Side-chain substitutions in a minibinder against ribosomal protein uS8

The target is uS8, an RNA-binding protein of the small ribosomal subunit.

Target sequence: MSMQDPLADMLTRIRNAQMAEKSVVSMPSSTLKVAVAKVLKDEGYIAGYQVTGEAKPSLSIELKYFEGRPVIEELKRSSRPGLRQYKAVTDLPKVRGGLGVSIVSTNKGVMTDRAARAAGVGGEVLCTVF

The starting minibinder has 92 residues: GPGEGLISFEEFLELLEKFMEEFIAAKEAGNDDFDEDETIEELVEYLDPNDEEFDRRVYWLKQLDKGFASLEAGRKALRKIRRELRKVRRAQ

The predicted pose of the binder on its target:
């Protein structure tokens, strides 16, 4: 089992939980996962998230559904160990005209492509969401 | 109150209906002038995650986007949009 890409593992857990129609999915917490969860929450893709525990913190994500369907339709890992996807601000991908988002790790934090453009920064494209 | 100065969900659906009709008309005429990407970009401006109707607007904008795949998909999407419009108008 590869633990070389914990973010890819997070996205897989979310997809699998949605396929099983679960309301909550849990995973080991990390600062990167929490930052991504915050963007997902702020953009309306998840209902919420919570970190619990002290020695081995757990990240729980409250999944969001509308009319019996997951709100997140696509969730794709972009940058990976061994194939990093760094983009200048002008090259940040726009997902379906802005109907989806790219989540970008910048020197100003983890944010959407829209927020990165407004801040005038590029970064590492972590994933895309639709 | 909330929604002051914003278009209603009914008005949003009316925009979706109008753009889908324009797409279909262009396709039926063999005209490639309809710009699907710019249309989506314009309509995204009516999405606000803090809006109580956010999830409904996102859902229906995704139906419009699917409708741009082909003339057949467009006709199907238009029927769905019109059906939802009738439901919304009845609920008022």
């Amino acid at each position: 089992m590869s633990m070389q890409d914990p973010l890819a593992d997070m996205l897989t857990r979310i997809r699998n939980a949605q396929m099983a129609e679960k309301s909550v999915v849990s995973m080991p917490s990390s600062t990167l996962k929490v930052a991504v969860a915050k963007v997902l929450k702020d953009e309306g893709y998840i209902a919420g998230y919570q970190v619990t525990g002290e020695a081995k913190p757990s990240l729980s994500i409250e999944l969001k559904y509308f009319e019996g369907r997951p709100v997140i339709e696509e969730l794709k890992r972009s940058s990976r160990p061994g194939l990093r996807q760094y983009k200048a601000v002008t090259d940040l991908p726009k997902v379906r005209g802005g109907l989806g988002v790219s989540i970008v790790s910048t020197n100003k934090g983890v944010m959407t492509d829209r927020a990165a453009r407004a801040a005038g920064v590029g970064g590492e494209v972590l994933c895309t969401v639709f | 109150g909330p929604g002051e100065g914003l278009i209603s969900f009914e008005e949003f659906l009316e925009l979706l209906e109008k753009f889908m009709e324009e797409f279909i008309a262009a396709k039926e005429a063999g005209n490639d002038d309809f710009d699907e990407d710019e249309t989506i970009e314009e309509l995204v401006e009516y999405l606000d995650p803090n809006d109580e109707e956010f999830d409904r607007r996102v859902y229906w904008l995704k139906q419009l986007d699917k409708g741009f795949a082909s003339l057949e998909a467009g006709r199907k999407a238009l029927r769905k949009i019109r059906r939802e419009l009738r439901k919304v108008r009845r609920a008022q």

The site on the target has two neighbouring parts. One is a loop carrying Lys94, Arg96, Gly97, Gly98 and Leu99, with Arg114 on a nearby helix. The other is a surface of strands bearing Lys64, Phe66, Arg69, Val71, Glu73 and Phe130, bordered by Glu43 and Gly44. The binder's second helix faces the loop, and its third helix reaches across both parts.

Nothing here is measured: all structures and effects on binding are computed. Each candidate is made from, and compared with, the best design so far, called the reference.

1. The likely effect of D55W with R56V, both in the binder's third helix, is weaker binding. Binder Asp55 forms a salt bridge with target Lys64 and rests against target Phe66. Tryptophan gives up that bridge, hydrogen-bonds to the backbone of target Gly44 and spreads over target Gly44, Tyr45, Phe66 and Val71. Binder Val56 touches Phe66 as the arginine does, while binder Pro49 and Phe54 lose their contacts. The wider footprint apparently fails to repay these losses, though neither substitution can be blamed alone. The starting design remains the reference.

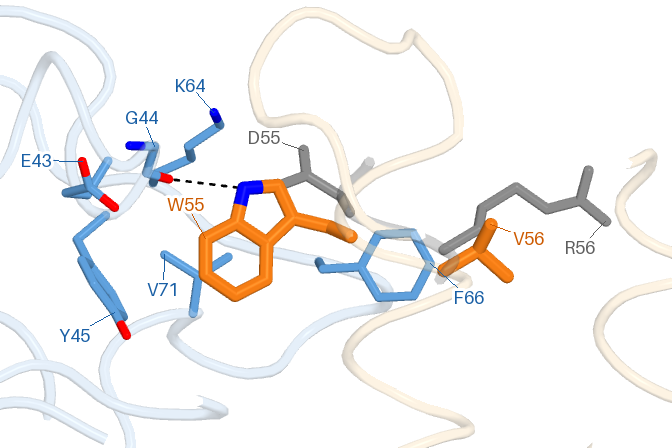
D55W and R56V near target Glu43, Gly44, Tyr45, Lys64, Phe66 and Val71, with old side chains gray, new ones orange and target residues blue. Here and below, any dashes link polar atoms that lie close in one sampled model; the description keeps to bonds found in a majority of the models.

2. In the model, E4S makes the binder stickier toward the target. Position 4 lies in a loop near the binder's amino terminus, where neither glutamate nor serine keeps a lasting contact with uS8. The substitution removes a negative charge, but the contacts do not explain the improvement. Ser4 is carried forward.

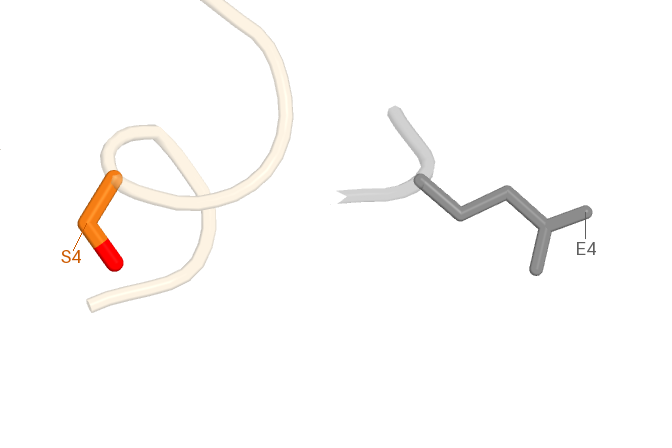
E4S, with the old binder laid onto the new pose and no target residue close enough to draw.

3. Set against the reference, the L61I candidate is predicted to bind worse. Leucine and isoleucine at this third-helix position both lie against target Leu99. They are the same size, but isoleucine branches next to the backbone, which generally suits a helix less well and may be awkward in a tight space. The binder keeps Leu61.

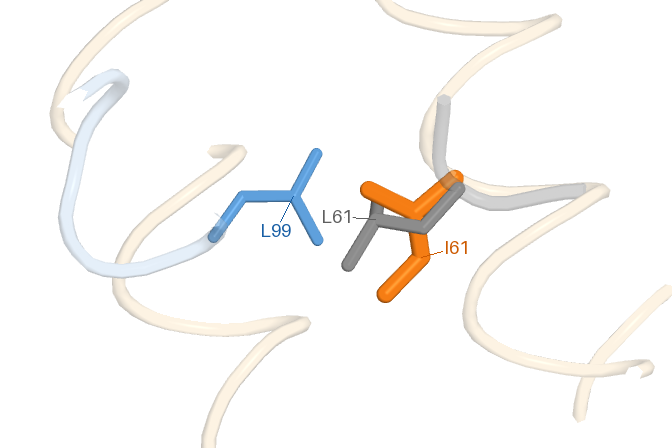
L61I beside target Leu99.

4. The computed binding outcome for K62M is a loss. From the third helix, binder Lys62 hydrogen-bonds to the backbone of target Val71, pairs with target Glu73 and lies along target Leu99 and Phe130. Methionine merely rests against Glu73. It has a similar reach but no charge and no side-chain hydrogen bond donor, so the lysine's amino group probably matters here. Lys62 stays.

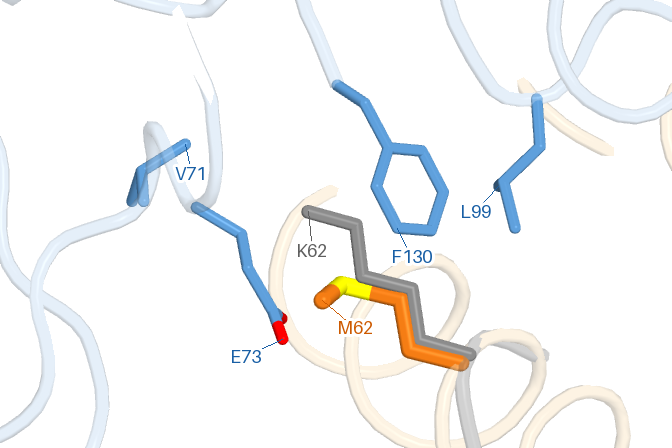
K62M among target Val71, Glu73, Leu99 and Phe130.

5. The L61A candidate is expected to bind the target more tightly than the reference. Alanine only grazes target Leu99, against which the leucine sits firmly. The neighbours adjust as well: binder Ile40 now reaches Leu99, binder Lys62 leaves it, and binder Glu41 comes away from target Gly97. A plausible reading is that a small residue at position 61 lets the helices settle more comfortably around Leu99. Ala61 joins Ser4 in the reference.

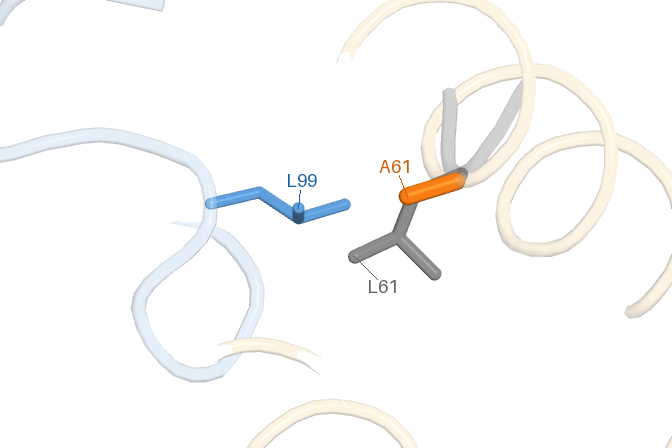
L61A beside target Leu99.

6. The likely effect of V58M is that binding gets stronger. Binder Val58, in the third helix, has no persistent contact with the target, whereas the longer, flexible methionine just brushes target Leu99. So light a touch is a thin explanation, and methionine's greater preference for helices may also contribute. Met58 is carried forward.

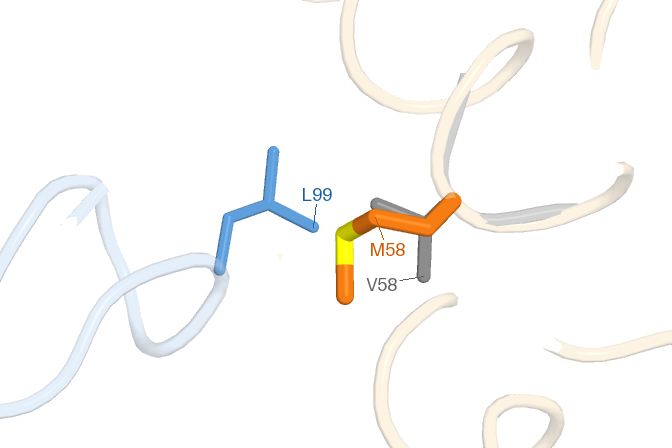
V58M beside target Leu99.

7. As modelled, A61L leaves the binder less sticky toward the target. With Met58 present, both alanine and leucine at position 61 contact target Leu99. Restoring leucine brings binder Met58 and Lys62 against Leu99 and returns binder Glu41 to target Gly97, but binder Ile40 loses its hold on Leu99. This largely reverses the rearrangement in candidate 5, suggesting that how Leu99 is held matters more than how many side chains touch it. Ala61 stays.

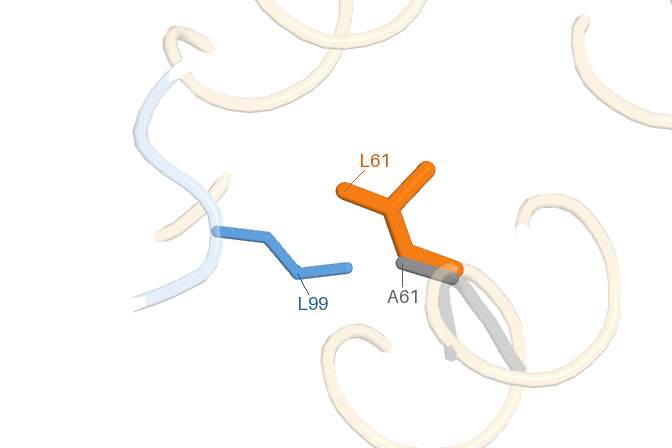
A61L beside target Leu99.

8. Compared with the reference, the candidate combining D37E and V44R is predicted to bind better. Both positions are in the second helix. Binder Asp37 only skims target Gly97, while the longer glutamate reaches target Lys94 and forms a salt bridge. Binder Val44 rests on target Gly98, while arginine hydrogen-bonds to that glycine's backbone and lies against target Arg114, despite their like charges. Binder Ile40 also gains contact with Gly98, and binder Glu41 stops packing against Lys94. Either new polar interaction could help, and this comparison cannot divide the credit. Both substitutions enter the reference.

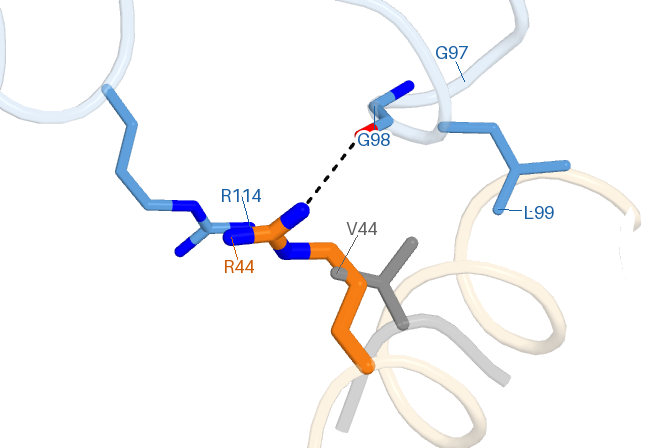
V44R with target Gly97, Gly98, Leu99 and Arg114.

9. For R44D, the predicted result relative to the reference is a loss of binding strength. Aspartate replaces the like-charge pairing with a salt bridge to target Arg114, and binder Tyr59 gains a hydrogen bond to target Arg69. However, the hydrogen bond to the backbone of target Gly98 disappears, as does binder Ile40's contact with that glycine. Holding the loop appears to be worth more than matching the nearby charge. Arg44 is retained.

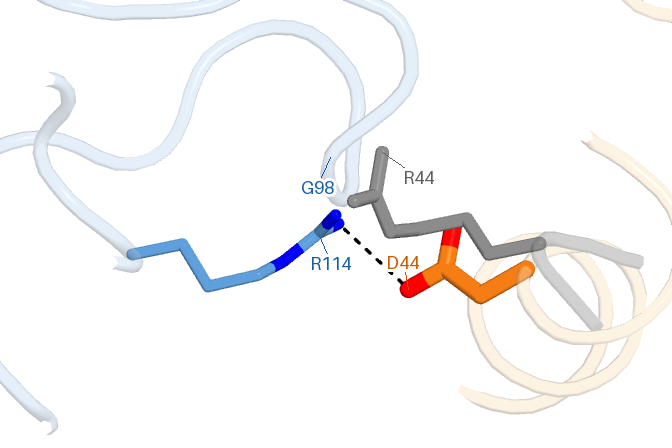
R44D with target Gly98 and Arg114.

10. The A61Y candidate is predicted to bind far less tightly than the reference. Binder Ala61 sits against target Leu99, but with tyrosine the binder cannot be placed reliably, so no new contacts can be described. An aromatic ring is probably too large for this spot, consistent with alanine outperforming leucine. The reference keeps Ala61.

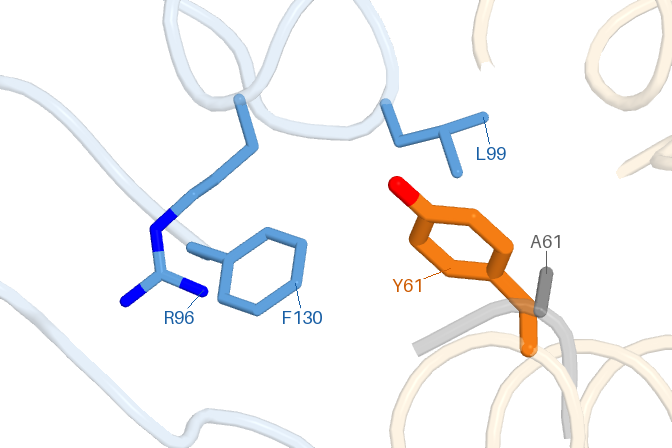
A61Y with target Arg96, Leu99 and Phe130.

11. Y59D is expected to weaken binding. Binder Tyr59, in the third helix, lies against target Phe66 and Arg69. Aspartate still touches Phe66 and forms a salt bridge with Arg69, but it brings negative charge close to target Glu67. Binder Lys66 also loses its bridge to target Glu73. Repulsion and the loss of the ring's broad surface may together outweigh the new ion pair. Tyr59 stays.

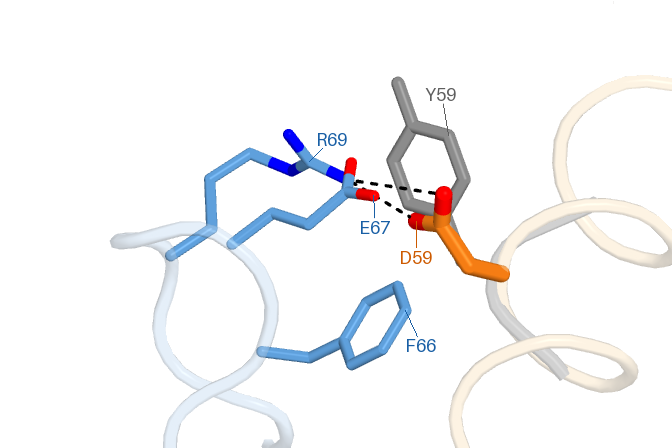
Y59D with target Phe66, Glu67 and Arg69.

12. In the prediction, E37W renders the binder less sticky toward uS8. Tryptophan keeps contact with target Lys94 and adds target Gly97, but cannot form the glutamate's salt bridge. Elsewhere, binder Tyr59 gains a hydrogen bond to target Arg69. The missing bridge need not be the cause, since a bulky, largely nonpolar ring may simply fit poorly beside this polar stretch of loop. Glu37 is retained.

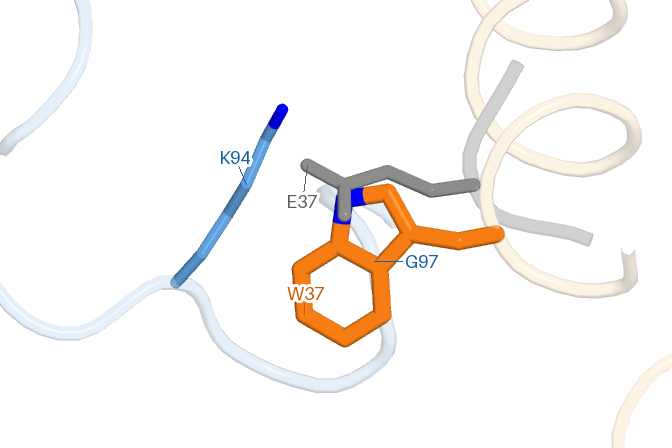
E37W with target Lys94 and Gly97.

13. Weighed against the reference, the candidate with F54W and D55L has worse computed binding. In the third helix, binder Trp54 keeps the phenylalanine's contact with target Gly44 and adds target Val71. Binder Leu55 touches target Phe66 and Val71 but gives up the aspartate's bridge to target Lys64. Farther away, binder Glu41 loses its bridge to target Lys94. Trading charge pairs for nonpolar contact seems unprofitable here, although the pair does not reveal each substitution's share. Neither is kept.

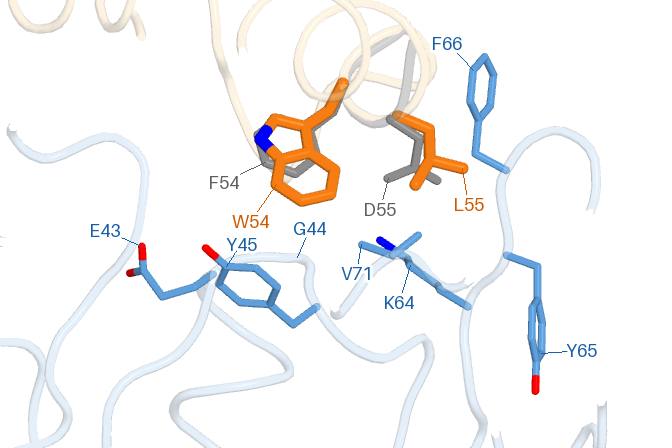
F54W and D55L with target residues including Gly44, Lys64, Phe66 and Val71.

14. The modelled binding outcome for L47F with R56K is a loss. In the loop between the binder's second and third helices, Phe47 turns the leucine's glancing touch on target Leu99 into a fuller contact. Binder Lys56 keeps the arginine's positive charge and its contact with target Phe66. These contacts offer no clear explanation, and either substitution could be responsible. The reference is unchanged.

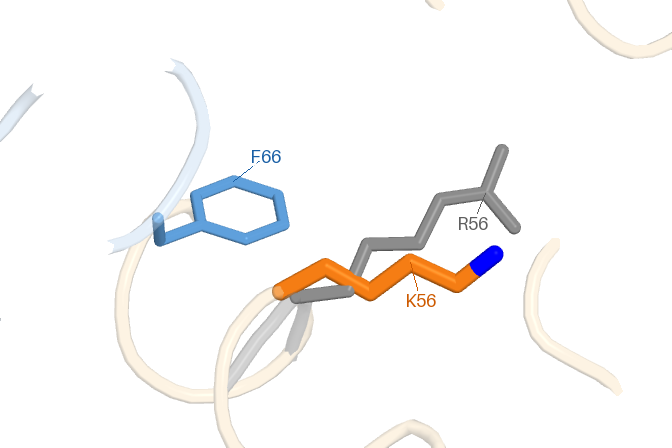
R56K beside target Phe66.

15. The candidate with D55L alone is expected to bind less tightly than the reference. As in candidate 13, binder Leu55 lies on target Phe66 and Val71 and leaves target Lys64 without the aspartate's packing and salt bridge. Position 55 is now isolated, and every replacement tried there removes that bridge, which supports the inference that it is valuable. Asp55 stays.

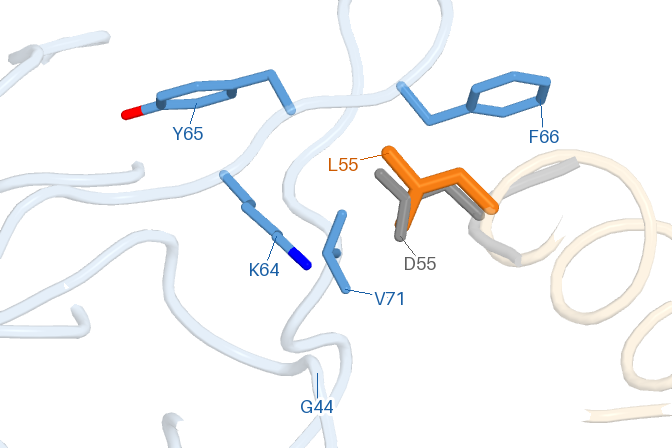
D55L with target Gly44, Lys64, Tyr65, Phe66 and Val71.

16. With E37N, predicted binding is neither stronger nor weaker. Binder Asn37 loses the glutamate's packing and salt bridge with target Lys94 and only grazes target Gly97. That bridge therefore seems dispensable, perhaps because binder Glu41 also pairs with Lys94. This points to bulk or nonpolar character as tryptophan's problem in candidate 12, and cautions against crediting the bridge for candidate 8. The reference keeps Glu37.

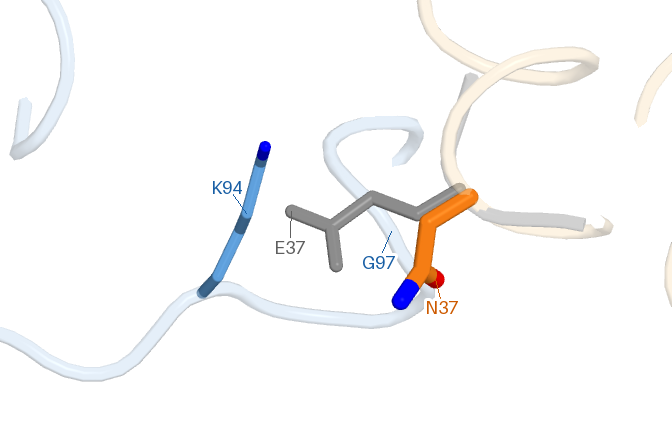
E37N with target Lys94 and Gly97.

The best design overall is candidate 8, which carries E4S, D37E, V44R, V58M and L61A. It is predicted to bind far better than the starting design, and its interface is modelled with confidence.

Final sequence: GPGSGLISFEEFLELLEKFMEEFIAAKEAGNDDFDEEETIEELREYLDPNDEEFDRRMYWAKQLDKGFASLEAGRKALRKIRRELRKVRRAQ

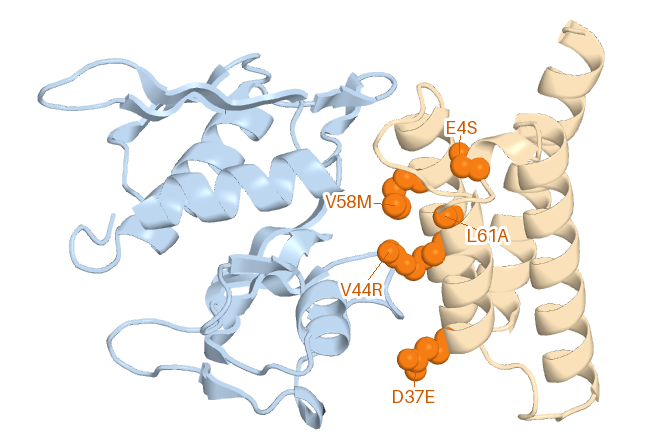
The whole final complex, with the target pale blue, the binder pale orange and the side chains that differ from the start as orange spheres.

Along the target's strands, the predictions favor specific polar partners alongside aromatic packing. The binder is best served by an acid at position 55 for target Lys64, a lysine at 62 for target Glu73 and the Val71 backbone, and an aromatic ring at 59 against target Phe66 and Arg69.

At the target's loop, they favor a small side chain at binder position 61, with binder Ile40 and Met58 supplying nonpolar contact around target Leu99. Binder position 44 does better with arginine, which reaches the backbone of target Gly98, than with aspartate. Position 37 accepts a modest polar residue, either glutamate or asparagine. Binder Glu41 pairs with target Lys94 and Arg114, and binder Asp65 with target Arg96, though neither acid is tested by substitution. Away from the interface, binder Ser4 is favored for reasons the contacts leave open.

The predictions argue against bulk at binder positions 61 and 37, nonpolar replacements for Asp55 or Lys62, and aspartate at 44 or 59. On this surface, a new contact or salt bridge has to be weighed against the interactions it displaces.